The starting design was a 121-residue nanobody set against a DUF3168 domain-containing protein from Sphingobium.

Target sequence: MSAEVTVRAAAIAALREDTVLMDGLNGLFDGQPVRASVPYAVVGECLASDWGGKGLDGRELRLSISLHDAGETPGRLAMLLGRIEPVVQAADGGEGWRIVGVRLIRSRLVKARDRDGWQAVVDYRLRVVREG

Starting nanobody: QVQLVETGGGLVQPGGSLRLSCTASGFTVGDNFMNWVRQAPGKGLEWLSSIVPNTDFTLYADSVKGRFTISRDNAKNTLYLQMNSLQPDDTAVYFCAKARITKNTDRYDYWGQGTQVTVSS

A model of the two together, with the target as the first chain:
Amino acid sequence: MSAEVTVRAAAIAALREDTVLMDGLNGLFDGQPVRASVPYAVVGECLASDWGGKGLDGRELRLSISLHDAGETPGRLAMLLGRIEPVVQAADGGEGWRIVGVRLIRSRLVKARDRDGWQAVVDYRLRVVREG
Amino acid sequence: QVQLVETGGGLVQPGGSLRLSCTASGFTVGDNFMNWVRQAPGKGLEWLSSIVPNTDFTLYADSVKGRFTISRDNAKNTLYLQMNSLQPDDTAVYFCAKARITKNTDRYDYWGQGTQVTVSS
Repeated sequence: MSAEVTVRAAAIAALREDTVLMDGLNGLFDGQPVRASVPYAVVGECLASDWGGKGLDGRELRLSISLHDAGETPGRLAMLLGRIEPVVQAADGGEGWRIVGVRLIRSRLVKARDRDGWQAVVDYRLRVVREG
Repeated sequence: QVQLVETGGGLVQPGGSLRLSCTASGFTVGDNFMNWVRQAPGKGLEWLSSIVPNTDFTLYADSVKGRFTISRDNAKNTLYLQMNSLQPDDTAVYFCAKARITKNTDRYDYWGQGTQVTVSS
């Protein structure tokens, strides 16, 4: 199974197993929901490219996660993002893949005009190697 | 008594740098959600950056990412904003702000008086 499918599924599982994170969210969704109550998170696309060298069958993945909230400050979102980071850092790569590196490569936080809300998008770079 | 005092503003040429400081009393900076917010002439408040309590996790608005760096020194109970590559549209009053975050509350509860930053050639 492809790295992007396997590792994305493992990341979703790890996030859903984290009780601190899940107590702070009204939902964590695999793809964009039709309706959701803030604060909620969406695990977005996971894009892959080849990575590694001789004798190393690796992929570089870009995993996008978005968070949605309302309030005067971005504080609740920021605290939830702070919890997501260590969960993603510790995630298992799933069957056949081992995560060898995780780095936050992009974050963007904006106030959404049309809903008086906050939206954040974070992209993680995961470097993974095939095992077996 | 909760108090926030900003310093470090001033006049700078385009491309220049400034470091803002915000010294807090009456609470511990490291235990609270701390923010930099600015207000340009005739505009509303614009959130710039935050640092999460008890972590080194930081967030930036797209407009300042890569140019501004938020940090804190818990020993001095002081929040910093390092501003590089300043442009004329960064001209604003810059505020340090503490947020109150609970299950039912997410709002700024204390502000400094602000410090003026003017970027002009």

Every structure and binding outcome here came from computation, and none from experiment. Residues are numbered sequentially along each chain, without an antibody scheme.

The nanobody sat over a target loop, G71 to P74, and the helix that follows it. Its CDR3 ran along the loop and the start of the helix, while CDR1 and CDR2 covered the helical face around A78. Its framework reached a neighbouring strand, where binder D62 formed a salt bridge with target R108. Each round was compared with the baseline, the best design up to that point.

Round 1 made the mutation I101H in CDR3, where the isoleucine lay against target G75, R76 and M79. Computed scoring placed it far below the baseline. No reliable pose emerged, but a polar ring may have been a poor substitute for an aliphatic side chain here.

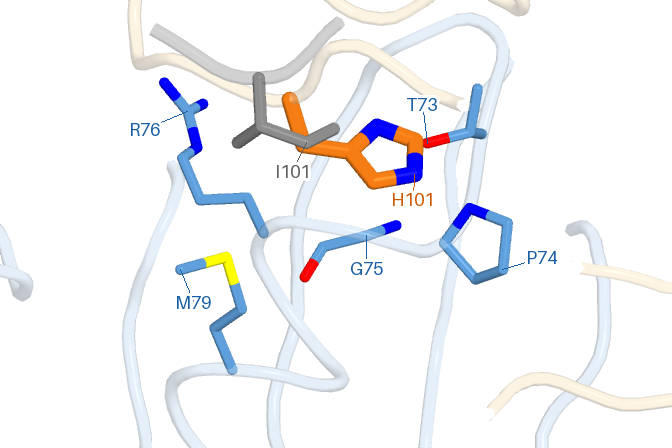
I101H laid onto the earlier pose near target G75, R76 and M79, with the old side chain gray, the new one orange and target residues blue. Each close-up shows one of several predicted models, with close polar atoms joined by dashes; the text goes by what most predictions agree on, which may be fewer bonds.

Round 2 combined R100K and T105S, at CDR3 positions with no lasting target contact. With both applied, binding was predicted to remain about the same. Neither new residue engaged the target, and small contact changes elsewhere brought no net benefit. The pair was not kept.

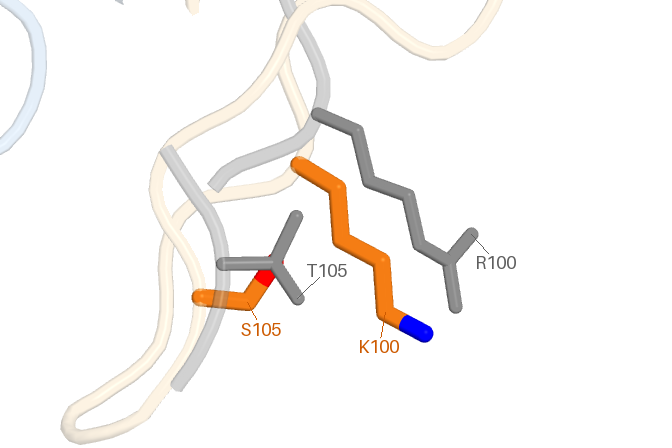
R100K and T105S, with no target residue near enough to be drawn.

Round 3 tried Y108L in CDR3. The tyrosine rested on target E72 and T73, and its backbone hydrogen-bonded to E72. Under this mutation the interface was expected to weaken. The variant could not be placed with confidence, though leucine plausibly lacked the flat surface that the ring offered the loop.

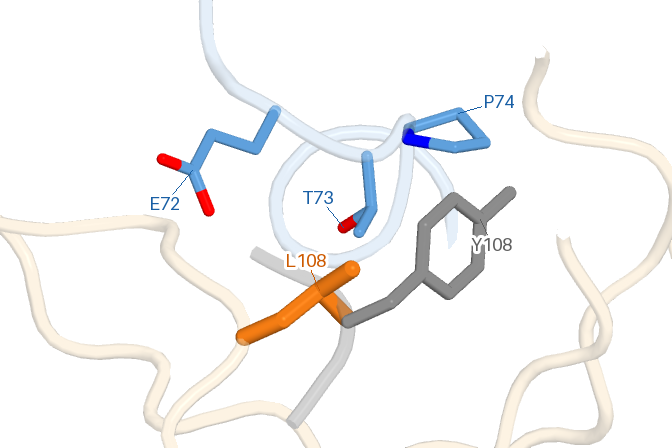
Y108L beside target E72, T73 and P74.

Round 4 replaced the same tyrosine through Y108V. Predicted affinity fell far below the baseline. The pose was again uncertain, and the shorter valine may have covered even less of the loop.

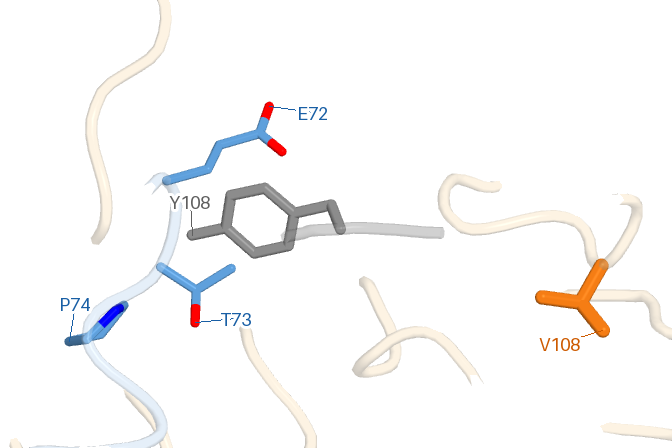
Y108V laid onto the earlier pose, with target E72, T73 and P74.

Round 5 brought F33T to CDR1, where the phenylalanine touched target P74, G75 and A78. The calculation ranked it below the baseline. Threonine hydrogen-bonded to the backbone of A78 and touched A78 and M79, but the pose shifted and binder W47 lost target W118. The new bond apparently did not repay the loss of the ring.

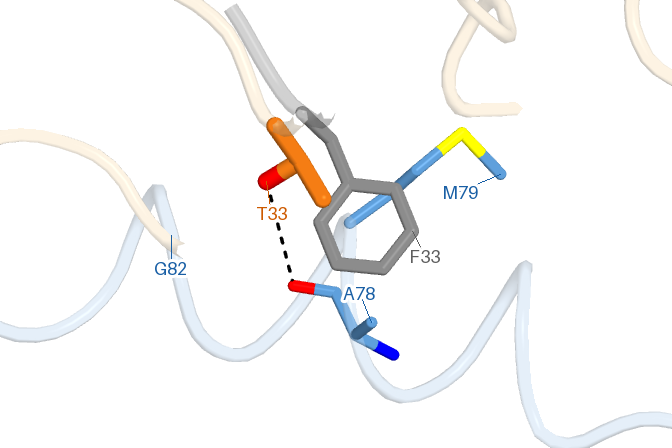
F33T near target A78, M79 and G82, with the old binder laid onto the new pose.

Round 6 added a hydroxyl to that same ring with F33Y. The hold on the target was predicted to weaken. Tyrosine met G75, A78 and M79 but not P74, and binder A99 lost target T73. The hydroxyl may have been awkward to accommodate on this largely nonpolar patch.

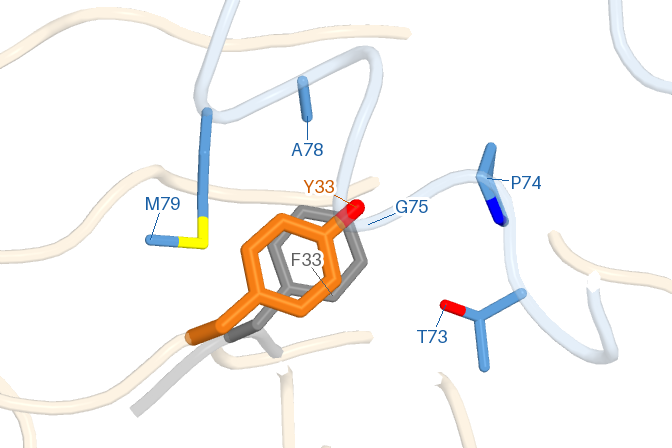
F33Y among target P74, G75, A78 and M79.

Round 7 paired R100K with I101V in CDR3. Of the old residues, only the isoleucine had steady partners, target G75, R76 and M79. The modelled interface became stronger, and the pair entered the baseline. Valine kept G75 and R76, while K100 stayed out of contact. Target M79 now met binder P53 in place of V52, and binder L59 gained target L109. A smaller residue at 101 may have let the surfaces settle together, although neither mutation was tested alone.

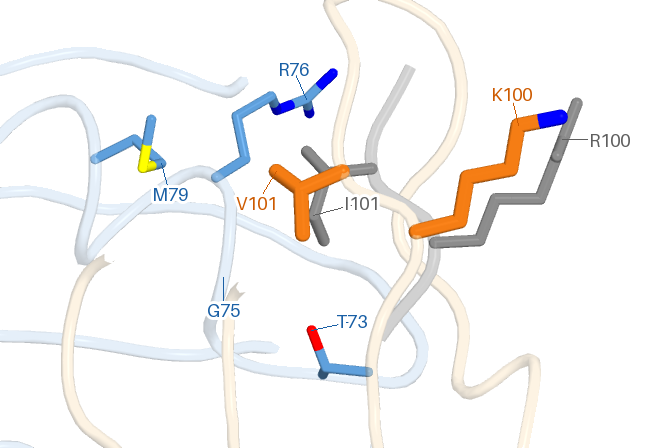
R100K and I101V, with target T73, G75, R76 and M79.

Round 8 introduced V52R in CDR2, where valine touched target A78. Computed affinity dropped sharply, and no dependable pose was found. A long, charged side chain probably had little room against this nonpolar part of the helix.

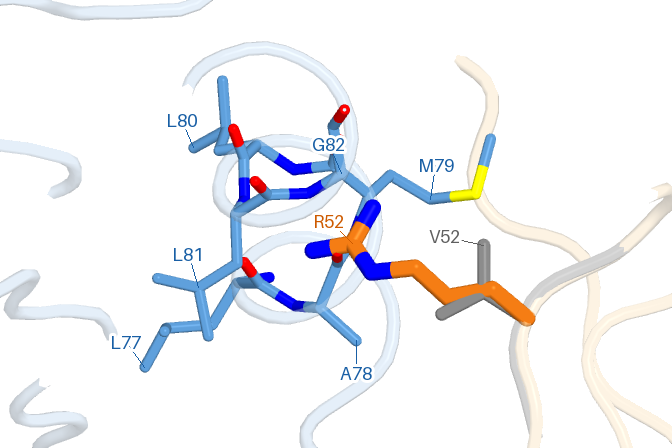
V52R laid onto the earlier pose, near target A78, M79 and G82.

Round 9 tested F57L, at a CDR2 residue resting on target L81. Scoring put its predicted binding roughly level with the baseline, and it was not adopted. Leucine preserved the L81 contact, suggesting that this position did not need an aromatic ring.

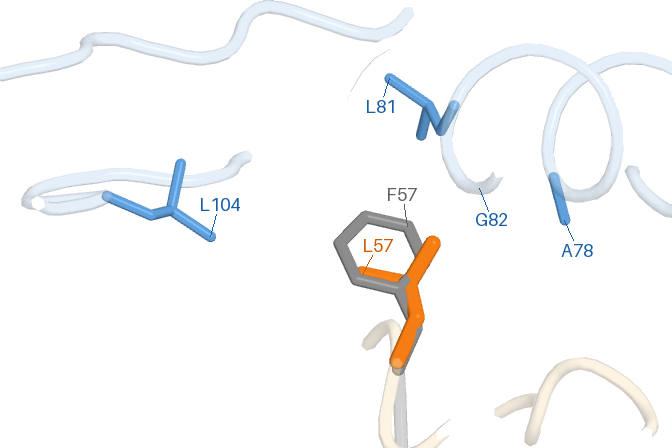
F57L beside target A78, L81 and G82.

Round 10 made D106V in CDR3. The aspartate lay near target D69 and hydrogen-bonded to T73 and the backbones of E72, G75 and R76. With valine in place, binding was expected to strengthen, and the mutation was carried forward. V106 retained the backbone bond to E72 and nestled against G71, T73 and R76. Binder N35 gained a hydrogen bond to T73, while binder F33 traded P74 and A78 for M79. Relief of repulsion from D69, together with the new packing, likely outweighed the lost hydrogen bonds.

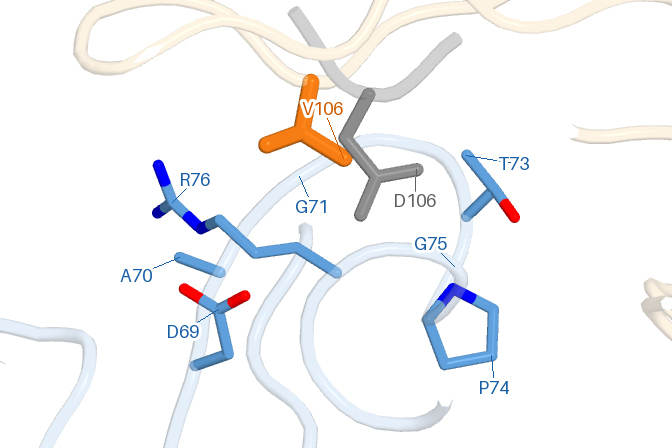
D106V with target D69, G71, T73 and R76.

Round 11 applied Y108T to the CDR3 tyrosine, which still lay on target E72 and T73. The interface was predicted to become much weaker. Its geometry was unresolved, but threonine, like leucine and valine, presumably could not replace the broad ring.

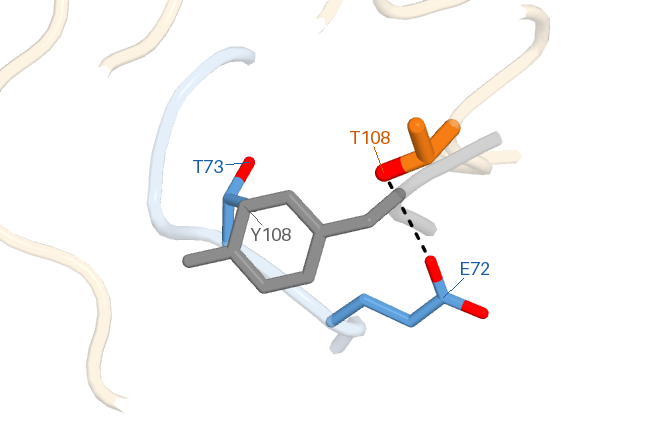
Y108T beside target E72 and T73.

Round 12 placed L59T in CDR2, where leucine bridged target P74, A78 and L109. Modelled affinity decreased greatly, with no trustworthy pose. A short, polar residue probably could not span this hydrophobic meeting of loop, helix and strand.

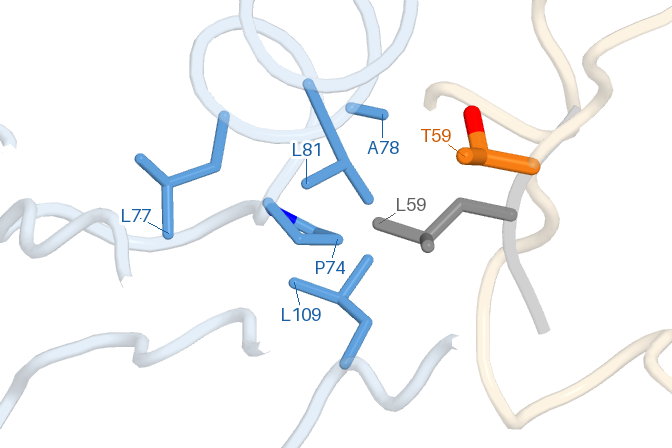
L59T among target P74, A78 and L109.

Round 13 joined F33G with V106T. The phenylalanine covered target G75 and M79, and the valine met G71, T73 and R76. The prediction put the pair far below the baseline and left its placement unclear. Removing the ring or adding polarity at 106 could each have been responsible.

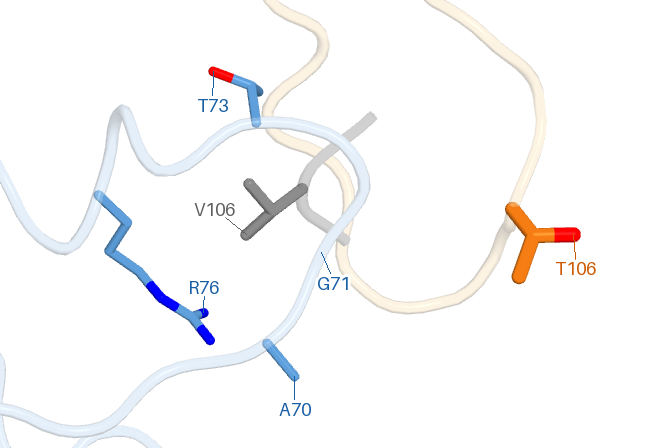
V106T laid onto the earlier pose, with target G71, T73 and R76.

Round 14 combined V101Y and R107G in CDR3, where valine touched target R76 and arginine lay against E72. When both were applied, binding was expected to weaken severely. No firm pose resulted, and possible crowding at 101 could not be separated from lost contact or added flexibility at 107.

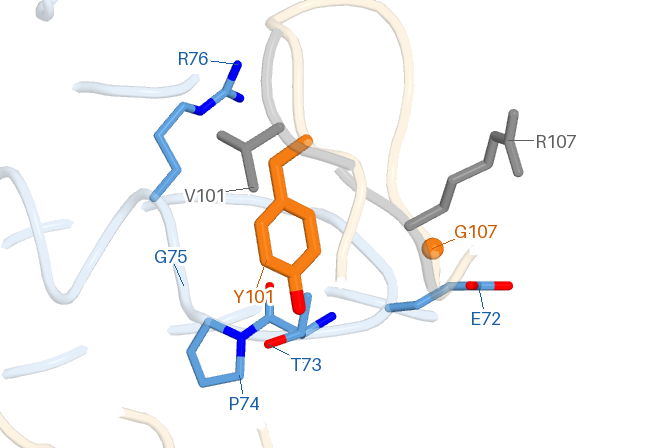
V101Y and R107G laid onto the earlier pose, along target E72 to R76.

Round 15 paired F33W with V106T, again changing the ring over target G75 and M79 and the valine against G71, T73 and R76. The computed interface became far weaker and had no reliable geometry. Tryptophan may have been too bulky, but V106T, shared with round 13, could also explain both results.

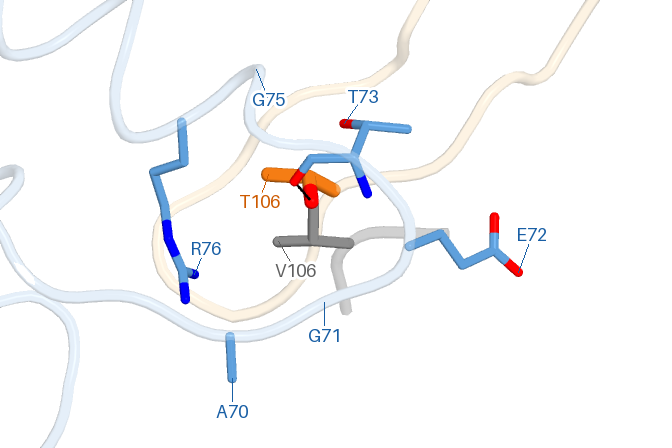
V106T near target G71, E72, T73 and R76.

Round 16 introduced S50L in CDR2, where serine hydrogen-bonded to target T73. Predicted affinity increased, and this variant became the baseline. Leucine gave up the bond and lay across P74, G75 and A78. Glycine and alanine leave a helix surface open to close approach, so a larger hydrophobic residue probably filled space that serine had left empty.

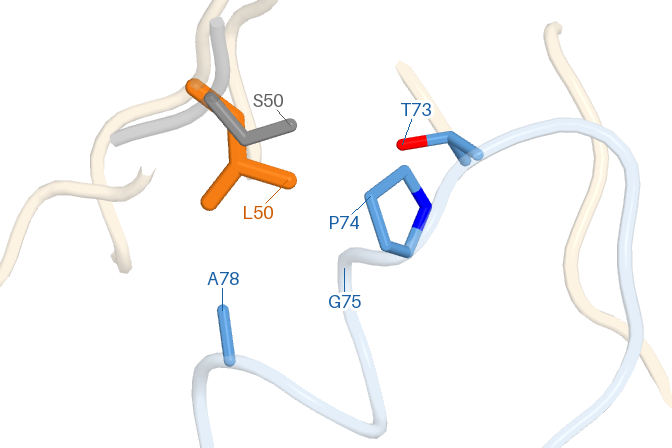
S50L with target T73, P74, G75 and A78.

Round 17 tried N35M in CDR1, where asparagine hydrogen-bonded to target T73. Computed scoring placed it far below the baseline, without a settled pose. Methionine is longer and lacks the amide, so it may have crowded the site or deprived T73 of a polar partner.

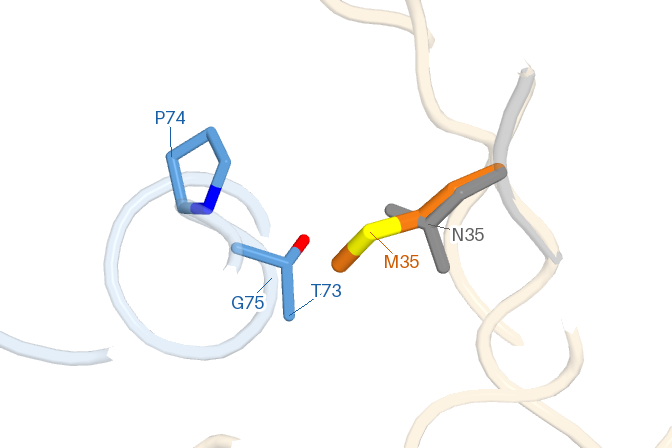
N35M laid onto the earlier pose, near target T73, P74 and G75.

The best design overall came from round 16 and carried S50L, R100K, I101V and D106V. It was predicted to bind far better than the start, through a confidently modelled interface.

Final nanobody: QVQLVETGGGLVQPGGSLRLSCTASGFTVGDNFMNWVRQAPGKGLEWLSLIVPNTDFTLYADSVKGRFTISRDNAKNTLYLQMNSLQPDDTAVYFCAKAKVTKNTVRYDYWGQGTQVTVSS

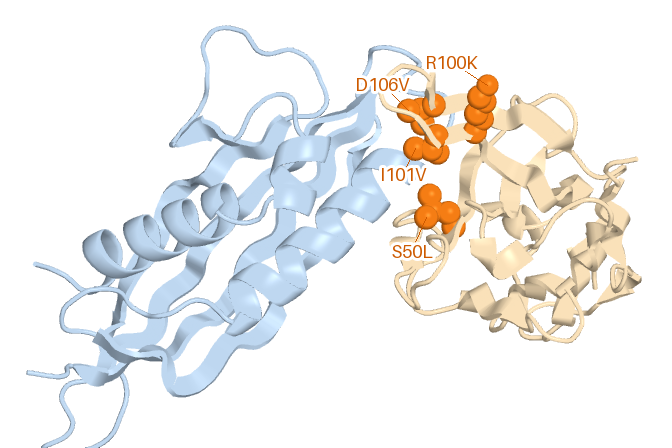
The whole final complex, with the target pale blue, the binder pale orange and side chains that differ from the start as orange spheres.

The predictions favored a close-fitting hydrophobic surface over target P74, G75, A78 and M79, supplied by binder F33, L50, V52 and L59, with the untested W47 extending it to target L109 and W118. Either phenylalanine or leucine served at binder position 57. Along target G71 to R76, they favored compact nonpolar residues at binder positions 101 and 106 and the tyrosine ring at 108, alongside CDR3 backbone hydrogen bonds to E72 and R76 and a polar link from binder N35 to T73. The binder changes they disfavored were arginine at 52, threonine at 33 or 59, tyrosine at 33, histidine at 101, methionine at 35 and smaller, nonaromatic residues at 108. An acidic side chain near target D69 also appeared best avoided.